Interviewer: What is the target, and where does the binder sit?

Designer: It is an RHS repeat-associated core domain-containing protein from Pseudomonadota, possibly just one domain of it. A 71-residue, three-helix minibinder is modelled against a mostly helical patch on its surface. All structures and binding outcomes here are computed rather than measured.

Interviewer: The target sequence is: MHYNYNTFRYYAPDLGRFTQQDPIGLAGGINLYAYAPNLLTWVDPWGWSCGITGAISWKGFNPQKRDYNINGVVYQNLTGLQYHYKKHGREFGDITQIQYLNKAKEFAKKPITDTMQEAHINNIVIRYDKSTGEVFVGHAKKREMRTYYKDDGRDNDAFLAAIELAKTL

The starting binder, our first reference, is: SLTVEQANEAFETFLVLYQERREASGGSSLTDEEINAMVKEFKRFVREIASKNNGTVSDADFERYLRERYQ

Modelled complex:
């Protein structure tokens, strides 16, 4: 049976029929997750040690190809994974694109620790670890990664900065 | 045909798809050791083919490489 690259490039079955039941923040625009991590138990009582982000089975980045501008250079016809790897991959050392993806998956799935914060706003989830500077942003309903990067230390509150960035994704 | 850079990028895309299929079948993600070995073998192939074809890898050679090793 022949293996066709075009099949791999165009099709990844999206079986995300399950609607993520998101607890809506009760304080109207204030992110309660920054102050009360017990929201983790609202989203997934089976995986509350894994947090909001860890309770989601992430599919990866958007496979649709688009043109992107990275620091003034236009790159044509990149998938979401290719784009985010070009933009952020070097922050994790000399790693390949698939290793970058796997690091994002591992970070999103690992148990919550004392150095981590999570937010869930509408369908966007954010996880930040101050001990490593890692930031993960995903769309919970689509189970789609939106970005994965390291905080560069320029912000007074890197987690709040990640929340603001996530609103543009 | 593909330049060396294009072939390496296509192979990295292939590895993502290969991992997705393995995971969908109940397997684990590729380890760093597996990835490094697969990439090293592919780069050796690209170097050999490109040296014979003016720095390029034909689509047919690329597809045959994957079929022989990953089907």
């Amino acid at each position: 049976m022949h293996y066709n690259y075009n099949t791999f490039r165009y099709y990844a079955p999206d079986l995300g029929r399950f609607t993520q039941q998101d607890p809506i923040g009760l304080a109207g625009g204030i992110n309660l997750y920054a102050y009360a991590p017990n929201l983790l138990t609202w989203v997934d009582p089976w995986g509350w040690s894994c947090g909001i982000t860890g309770a989601i089975s992430w599919k990866g980045f958007n496979p649709q190809k688009r043109d992107y501008n990275i620091n003034g250079v236009v790159y044509q016809n990149l998938t979401g994974l290719q784009y985010h790897y070009k933009k952020h991959g070097r922050e994790f050392g000399d790693i390949t694109q698939i290793q970058y993806l796997n690091k994002a998956k591992e970070f999103a799935k690992k148990p919550i620790t004392d150095t981590m914060q999570e937010a869930h706003i509408n369908n966007i989830v954010i996880r930040y670890d101050k001990s490593t500077g890692e930031v993960f942003v995903g769309h919970a309903k689509k189970r789609e990664m939106r970005t994965y990067y390291k905080d560069d230390g320029r912000d007074n509150d890197a987690f709040l900065a990640a929340i603001e960035l996530a609103k543009t994704l | 045909s593909l330049t060396v850079e294009q072939a390496n990028e296509a192979f990295e895309t292939f590895l993502v798809l290969y991992q997705e299929r393995r995971e969908a079948s109940g397997g684990s993600s590729l380890t760093d050791e597996e990835i490094n070995a697969m990439v090293k073998e592919f780069k050796r192939f690209v170097r050999e083919i490109a040296s014979k074809n003016n720095g390029t890898v034909s689509d047919a050679d690329f597809e045959r490489y994957l079929r022989e090793r990953y089907q």

Is the binder's E23Q mutant stronger?

Designer: No, it is predicted to be far weaker. Binder Glu23, in helix 1, forms a salt bridge with target Lys105, whereas the mutant has no reliable pose. Glutamine is similar in size but neutral, so the charge probably matters.

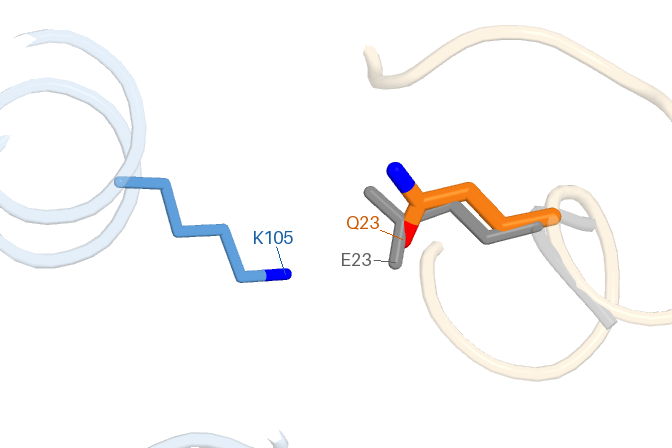
E23Q is shown near target Lys105, with the old side chain gray, the new one orange and target residues blue. Throughout, dashed lines are the polar contacts of just the one model drawn; only those that persist from model to model count as bonds in the text.

Interviewer: Should I worry that R21E, L30S and T31S might wreck binding?

Designer: Binding is predicted to worsen, and the pose becomes uncertain. Of these binder positions, only loop residue Leu30 has a steady contact, a backbone hydrogen bond to target Asn102. Serine could make that bond too, so the contacts leave the loss unexplained.

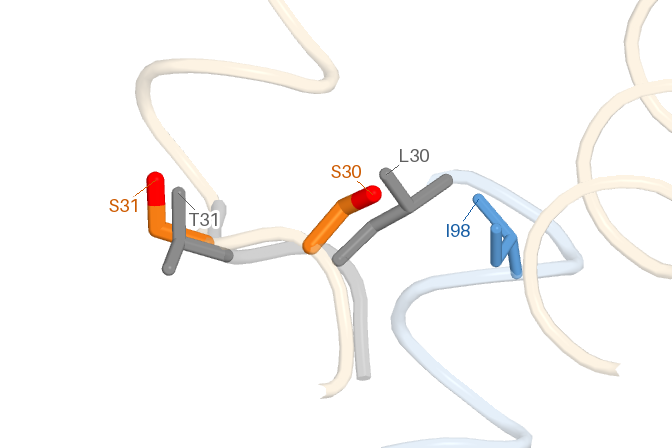
L30S and T31S are shown with target Ile98.

Interviewer: Would you expect L17V, L30V and D32L to help engagement?

Designer: No, they should hinder it greatly. Binder Leu17 has no steady partner, but Leu30 bonds to target Asn102, and Asp32 in helix 2 rests against target Gln99. The mutant cannot be placed confidently, and no single mutation can be blamed.

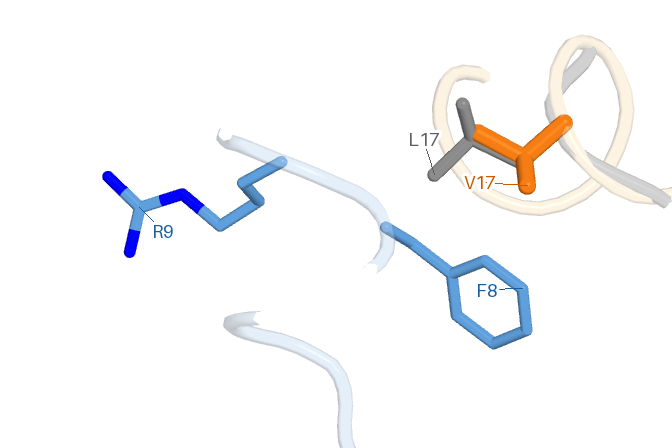
L17V is shown with target Phe8 and Arg9.

Interviewer: Suppose E9K and E20M are present. Is the binder poorer?

Designer: Yes, far poorer in the prediction, with no dependable pose. In binder helix 1, Glu9 only grazes target Lys86, and Glu20 has no steady contact. The shift toward positive charge may be unwelcome near the target's lysines.

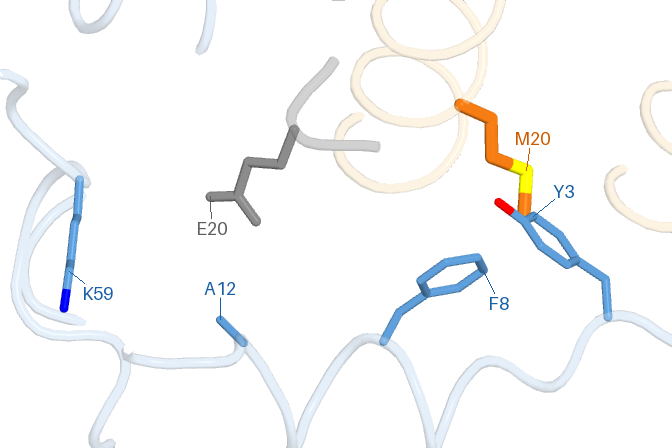
E20M is shown with target Tyr3, Phe8, Ala12 and Lys59.

Interviewer: How would binding shift with E23W and Y70L?

Designer: It would likely weaken, and the pose is unresolved. Tryptophan cannot reproduce binder Glu23's salt bridge to target Lys105. That is a plausible cause, although Tyr70, in binder helix 3 and without a steady contact, changes too.

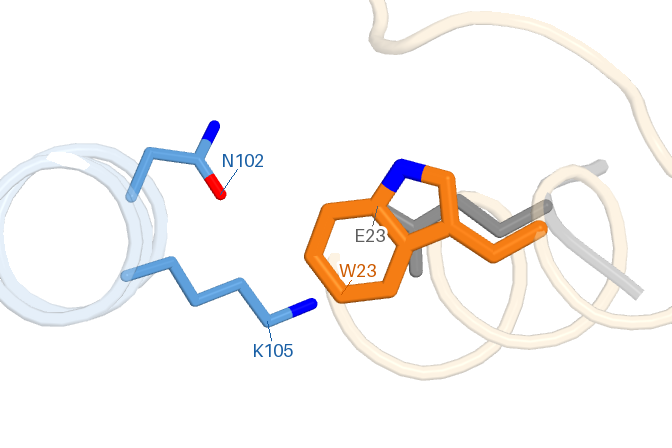
E23W is shown with target Asn102 and Lys105.

Interviewer: Is the mutant with D32S, N36Y and Q71R a stronger binder?

Designer: No, it is predicted to be much weaker, with no clear placement. Binder Asp32 touches target Gln99, and binder Asn36 hydrogen-bonds to it, while terminal Gln71 has no regular partner. Shrinking one helix 2 side chain and enlarging another may spoil that fit.

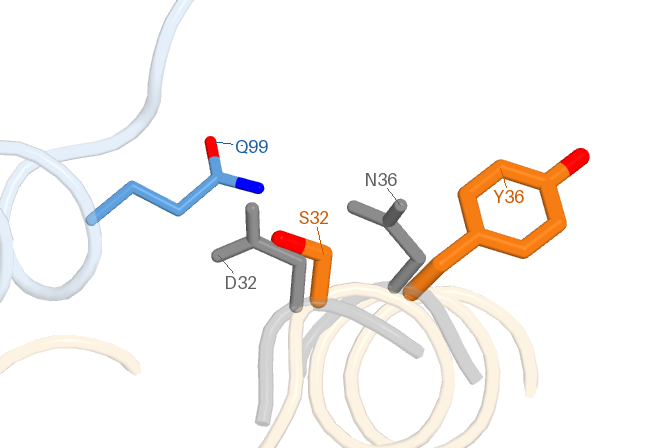
D32S and N36Y are shown with target Gln99.

Interviewer: I'm worried V16N with Q71N might wreck binding. Should I be?

Designer: Yes, binding is predicted to worsen sharply. Binder Val16, in helix 1, nestles against target Leu81, Ile98 and Leu101; the mutant has no trustworthy pose. Burying a polar amide in that hydrophobic patch is probably costly, though the terminal mutation is not separated from it.

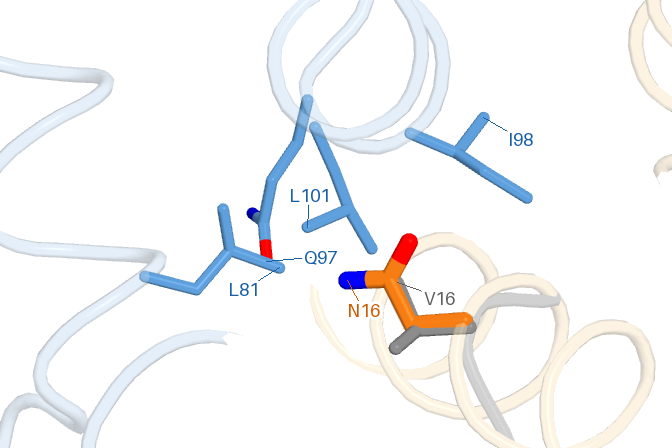
V16N is shown with target Leu81, Gln97, Ile98 and Leu101.

Interviewer: Would you expect E63L to help the binder engage?

Designer: No, it should hinder engagement. Glu63, in binder helix 3, has no steady target contact, yet leucine leaves the pose uncertain. The contacts do not explain this.

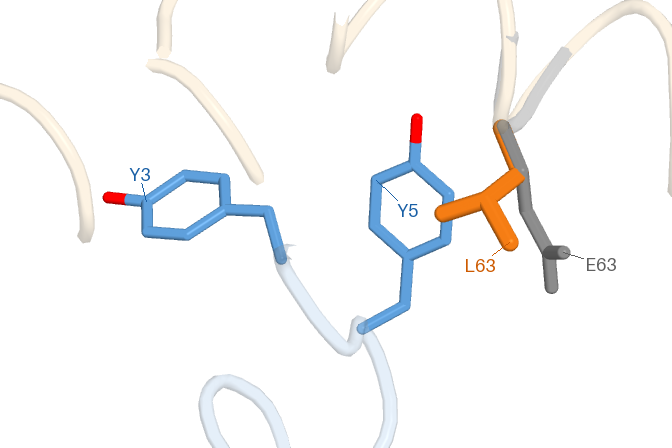
E63L is shown with target Tyr3 and Tyr5.

Interviewer: Suppose it is E63Q instead. Is that a poorer binder?

Designer: No, it is predicted to be about as good, and the starting design remains the reference. Neither side chain holds the target. Since glutamine is tolerated and leucine is not, this position may need polarity more than charge.

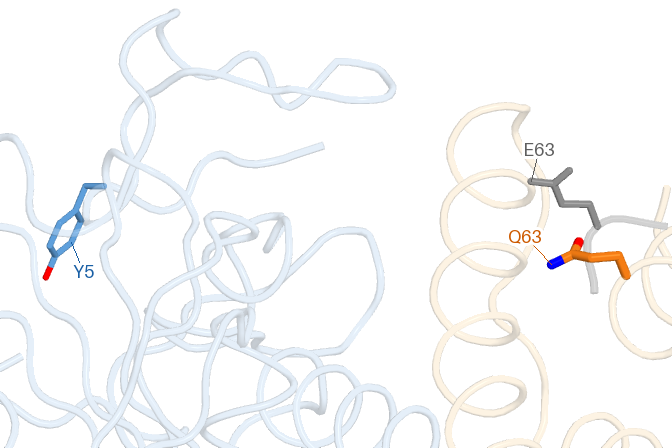
E63Q is shown with target Tyr5.

Interviewer: How would binding shift with T13E?

Designer: It would probably strengthen, and this mutant becomes the reference. Binder Thr13, in helix 1, hydrogen-bonds to target Gln82. The longer, negatively charged glutamate reaches target Lys65 to form a salt bridge, which may explain the gain.

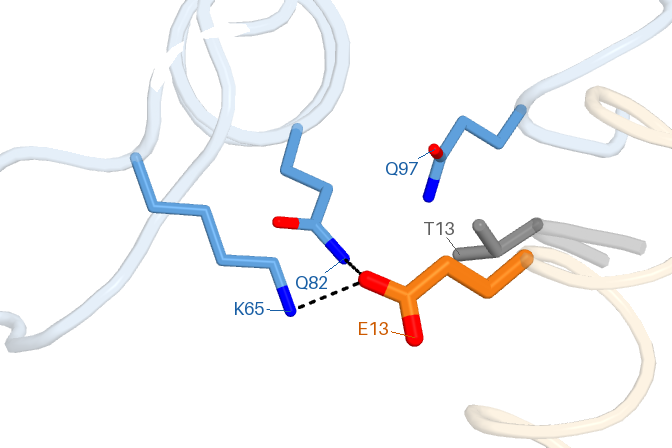
T13E is shown with target Lys65, Gln82 and Gln97.

Interviewer: Does adding E5D, E12D and D32E make a stronger binder?

Designer: Yes, it is predicted to be stronger, so all three join the reference. Binder Glu12 hydrogen-bonds to the backbone of target Gln97; the shorter Asp12 bonds to the backbones of both Gln97 and Ile98, and lies against target Thr96 and Gln97. Binder position 32 goes from brushing target Gln99 to hydrogen-bonding with it, while position 5 still lacks a partner.

The pose also shifts. Binder Glu13 loses its salt bridge but leans on target Gln82 and bonds to target Gln97, while binder Ile35 and Asn36 release target Gln99. The extra backbone bond may help, but the credit belongs to the set.

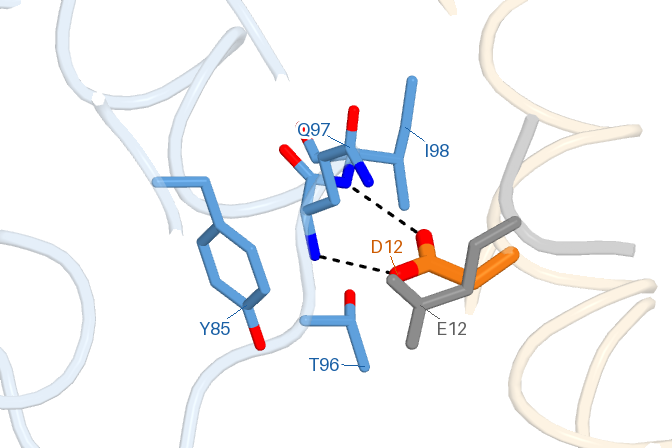
E12D is shown with target Tyr85, Thr96, Gln97 and Ile98.

Interviewer: Should I worry about D12E, E13L and R67K together?

Designer: Yes, predicted binding falls steeply, and no convincing pose remains. Leucine cannot make binder Glu13's hydrogen bonds to target Gln82 and Gln97, and lengthening binder Asp12 may disturb its hold on the target backbone. Arg67, in binder helix 3, has no steady contact to lose.

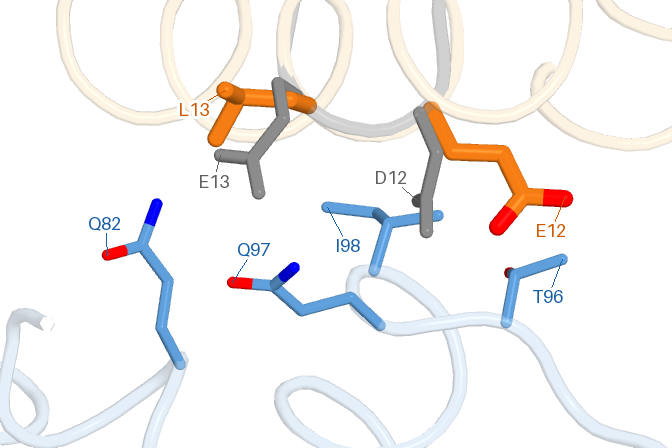
E13L and D12E are shown with target Gln82, Thr96, Gln97 and Ile98.

Interviewer: Would you expect Q19N to help?

Designer: No, it should hinder engagement severely. Binder Gln19, in helix 1, lies against target Ile98 and hydrogen-bonds to target Asn102, while the mutant's pose is unresolved. Asparagine keeps the amide but is one carbon shorter, suggesting that reach matters.

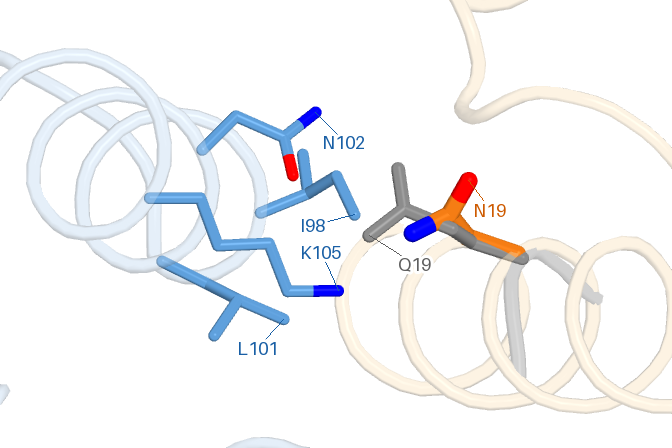
Q19N is shown with target Ile98, Leu101, Asn102 and Lys105.

Interviewer: Suppose D5E and L17N are present. Does the binder become poorer?

Designer: No, it is predicted to be better, and both enter the reference, restoring the original Glu5. Neither helix 1 position holds the target before or after. The pose shifts and binder Asp12 loses its contact with target Thr96, so the contacts offer no clear reason for the gain.

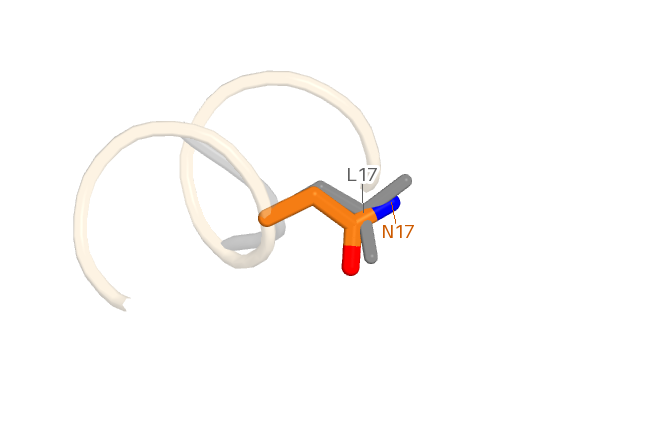
L17N is shown with no target residue close enough to draw.

Interviewer: How would binding shift if the binder took on V16Y and A24Y?

Designer: It would likely weaken a great deal. Binder Val16 touches target Leu81 and Ile98; in a shifted pose, Tyr16 meets target Leu81 and Leu101. Binder position 24, previously without a partner, gains target Leu15, Phe18 and Thr19, and binder Ile35 and Asn36 regain target Gln99. However, binder Glu13 loses its hold on target Gln82. The bulky rings may push helix 1 out of place, a loss the new contacts apparently cannot repay.

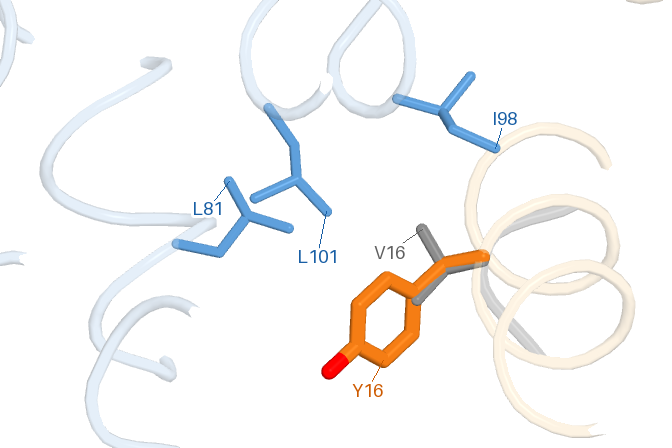
V16Y is shown with target Leu81, Ile98 and Leu101.

Interviewer: Is the mutant with D12K, A24K and L30R stronger?

Designer: No, it is predicted to be far weaker, without a reliable pose. Lysine cannot accept hydrogen bonds from the target backbone as binder Asp12 can. Binder Ala24 has no steady contact and Leu30 bonds through its backbone, but added positive charge at either could also hurt.

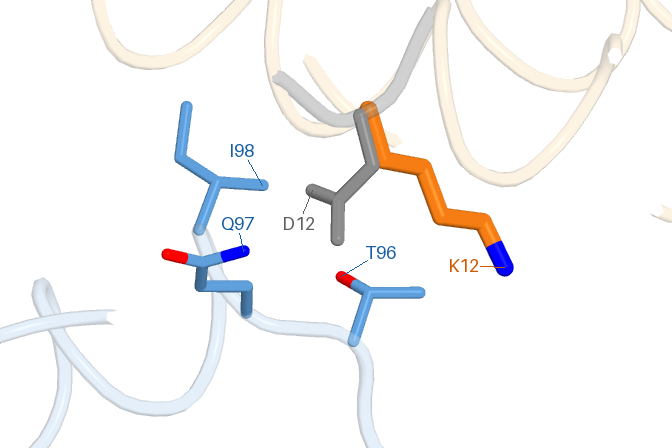
D12K is shown with target Thr96, Gln97 and Ile98.

Interviewer: I'm worried D12E with G27S might wreck binding. Should I be?

Designer: Yes, binding is predicted to be much worse. Binder Glu12 merely rests on target Thr96, losing Asp12's bonds to the backbone of target Gln97 and Ile98. Binder Glu13 also loses its packing against target Gln82 and its bond to target Gln97. The extra carbon probably misplaces the carboxylate, although G27S could alter the binder's loop despite having no steady contact before or after.

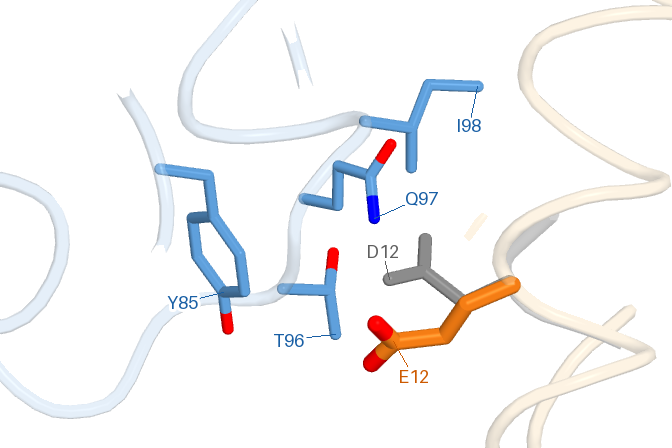
D12E is shown with target Tyr85, Thr96, Gln97 and Ile98.

Interviewer: Which design is best overall?

Designer: The reference carrying E12D, T13E, L17N and D32E. It is predicted to bind far better than the start, with a confidently modelled interface.

Its sequence is: SLTVEQANEAFDEFLVNYQERREASGGSSLTEEEINAMVKEFKRFVREIASKNNGTVSDADFERYLRERYQ

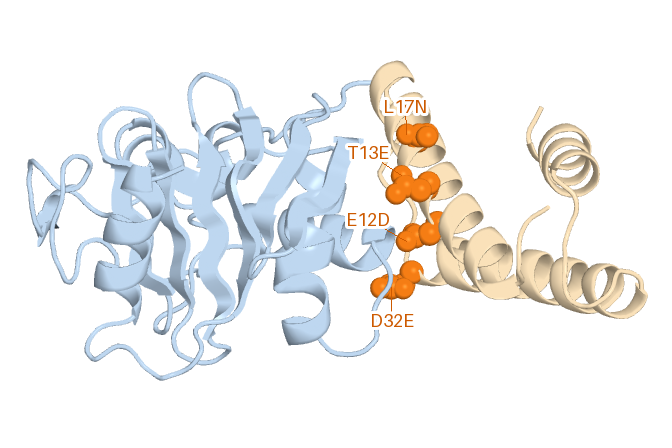
The final complex is shown with the target pale blue, the binder pale orange and side chains that differ from the start as orange spheres.

Interviewer: So what does this target want from a binder?

Designer: The predictions favor an interface carried by binder helix 1. That means a short Asp12 for the backbone of target Gln97 and Ile98, and Glu13 to hydrogen-bond with target Gln82 and Gln97. A compact, hydrophobic Val16 suits target Leu81 and Ile98. Binder Gln19 has the length to reach target Asn102, and an acidic Glu23 pairs with target Lys105 while resting on target Tyr3. In support, the binder's Leu30 backbone bonds to target Asn102, and its Ile35 sits against target Ile98.

On the binder, the predictions disfavor neutralizing Glu23, shortening Gln19 or putting leucine at position 63. Less certainly, because the mutations come in groups, they argue against asparagine or a bulky ring at 16, a longer side chain at 12, leucine at 13, replacing Leu30, and adding positive charge.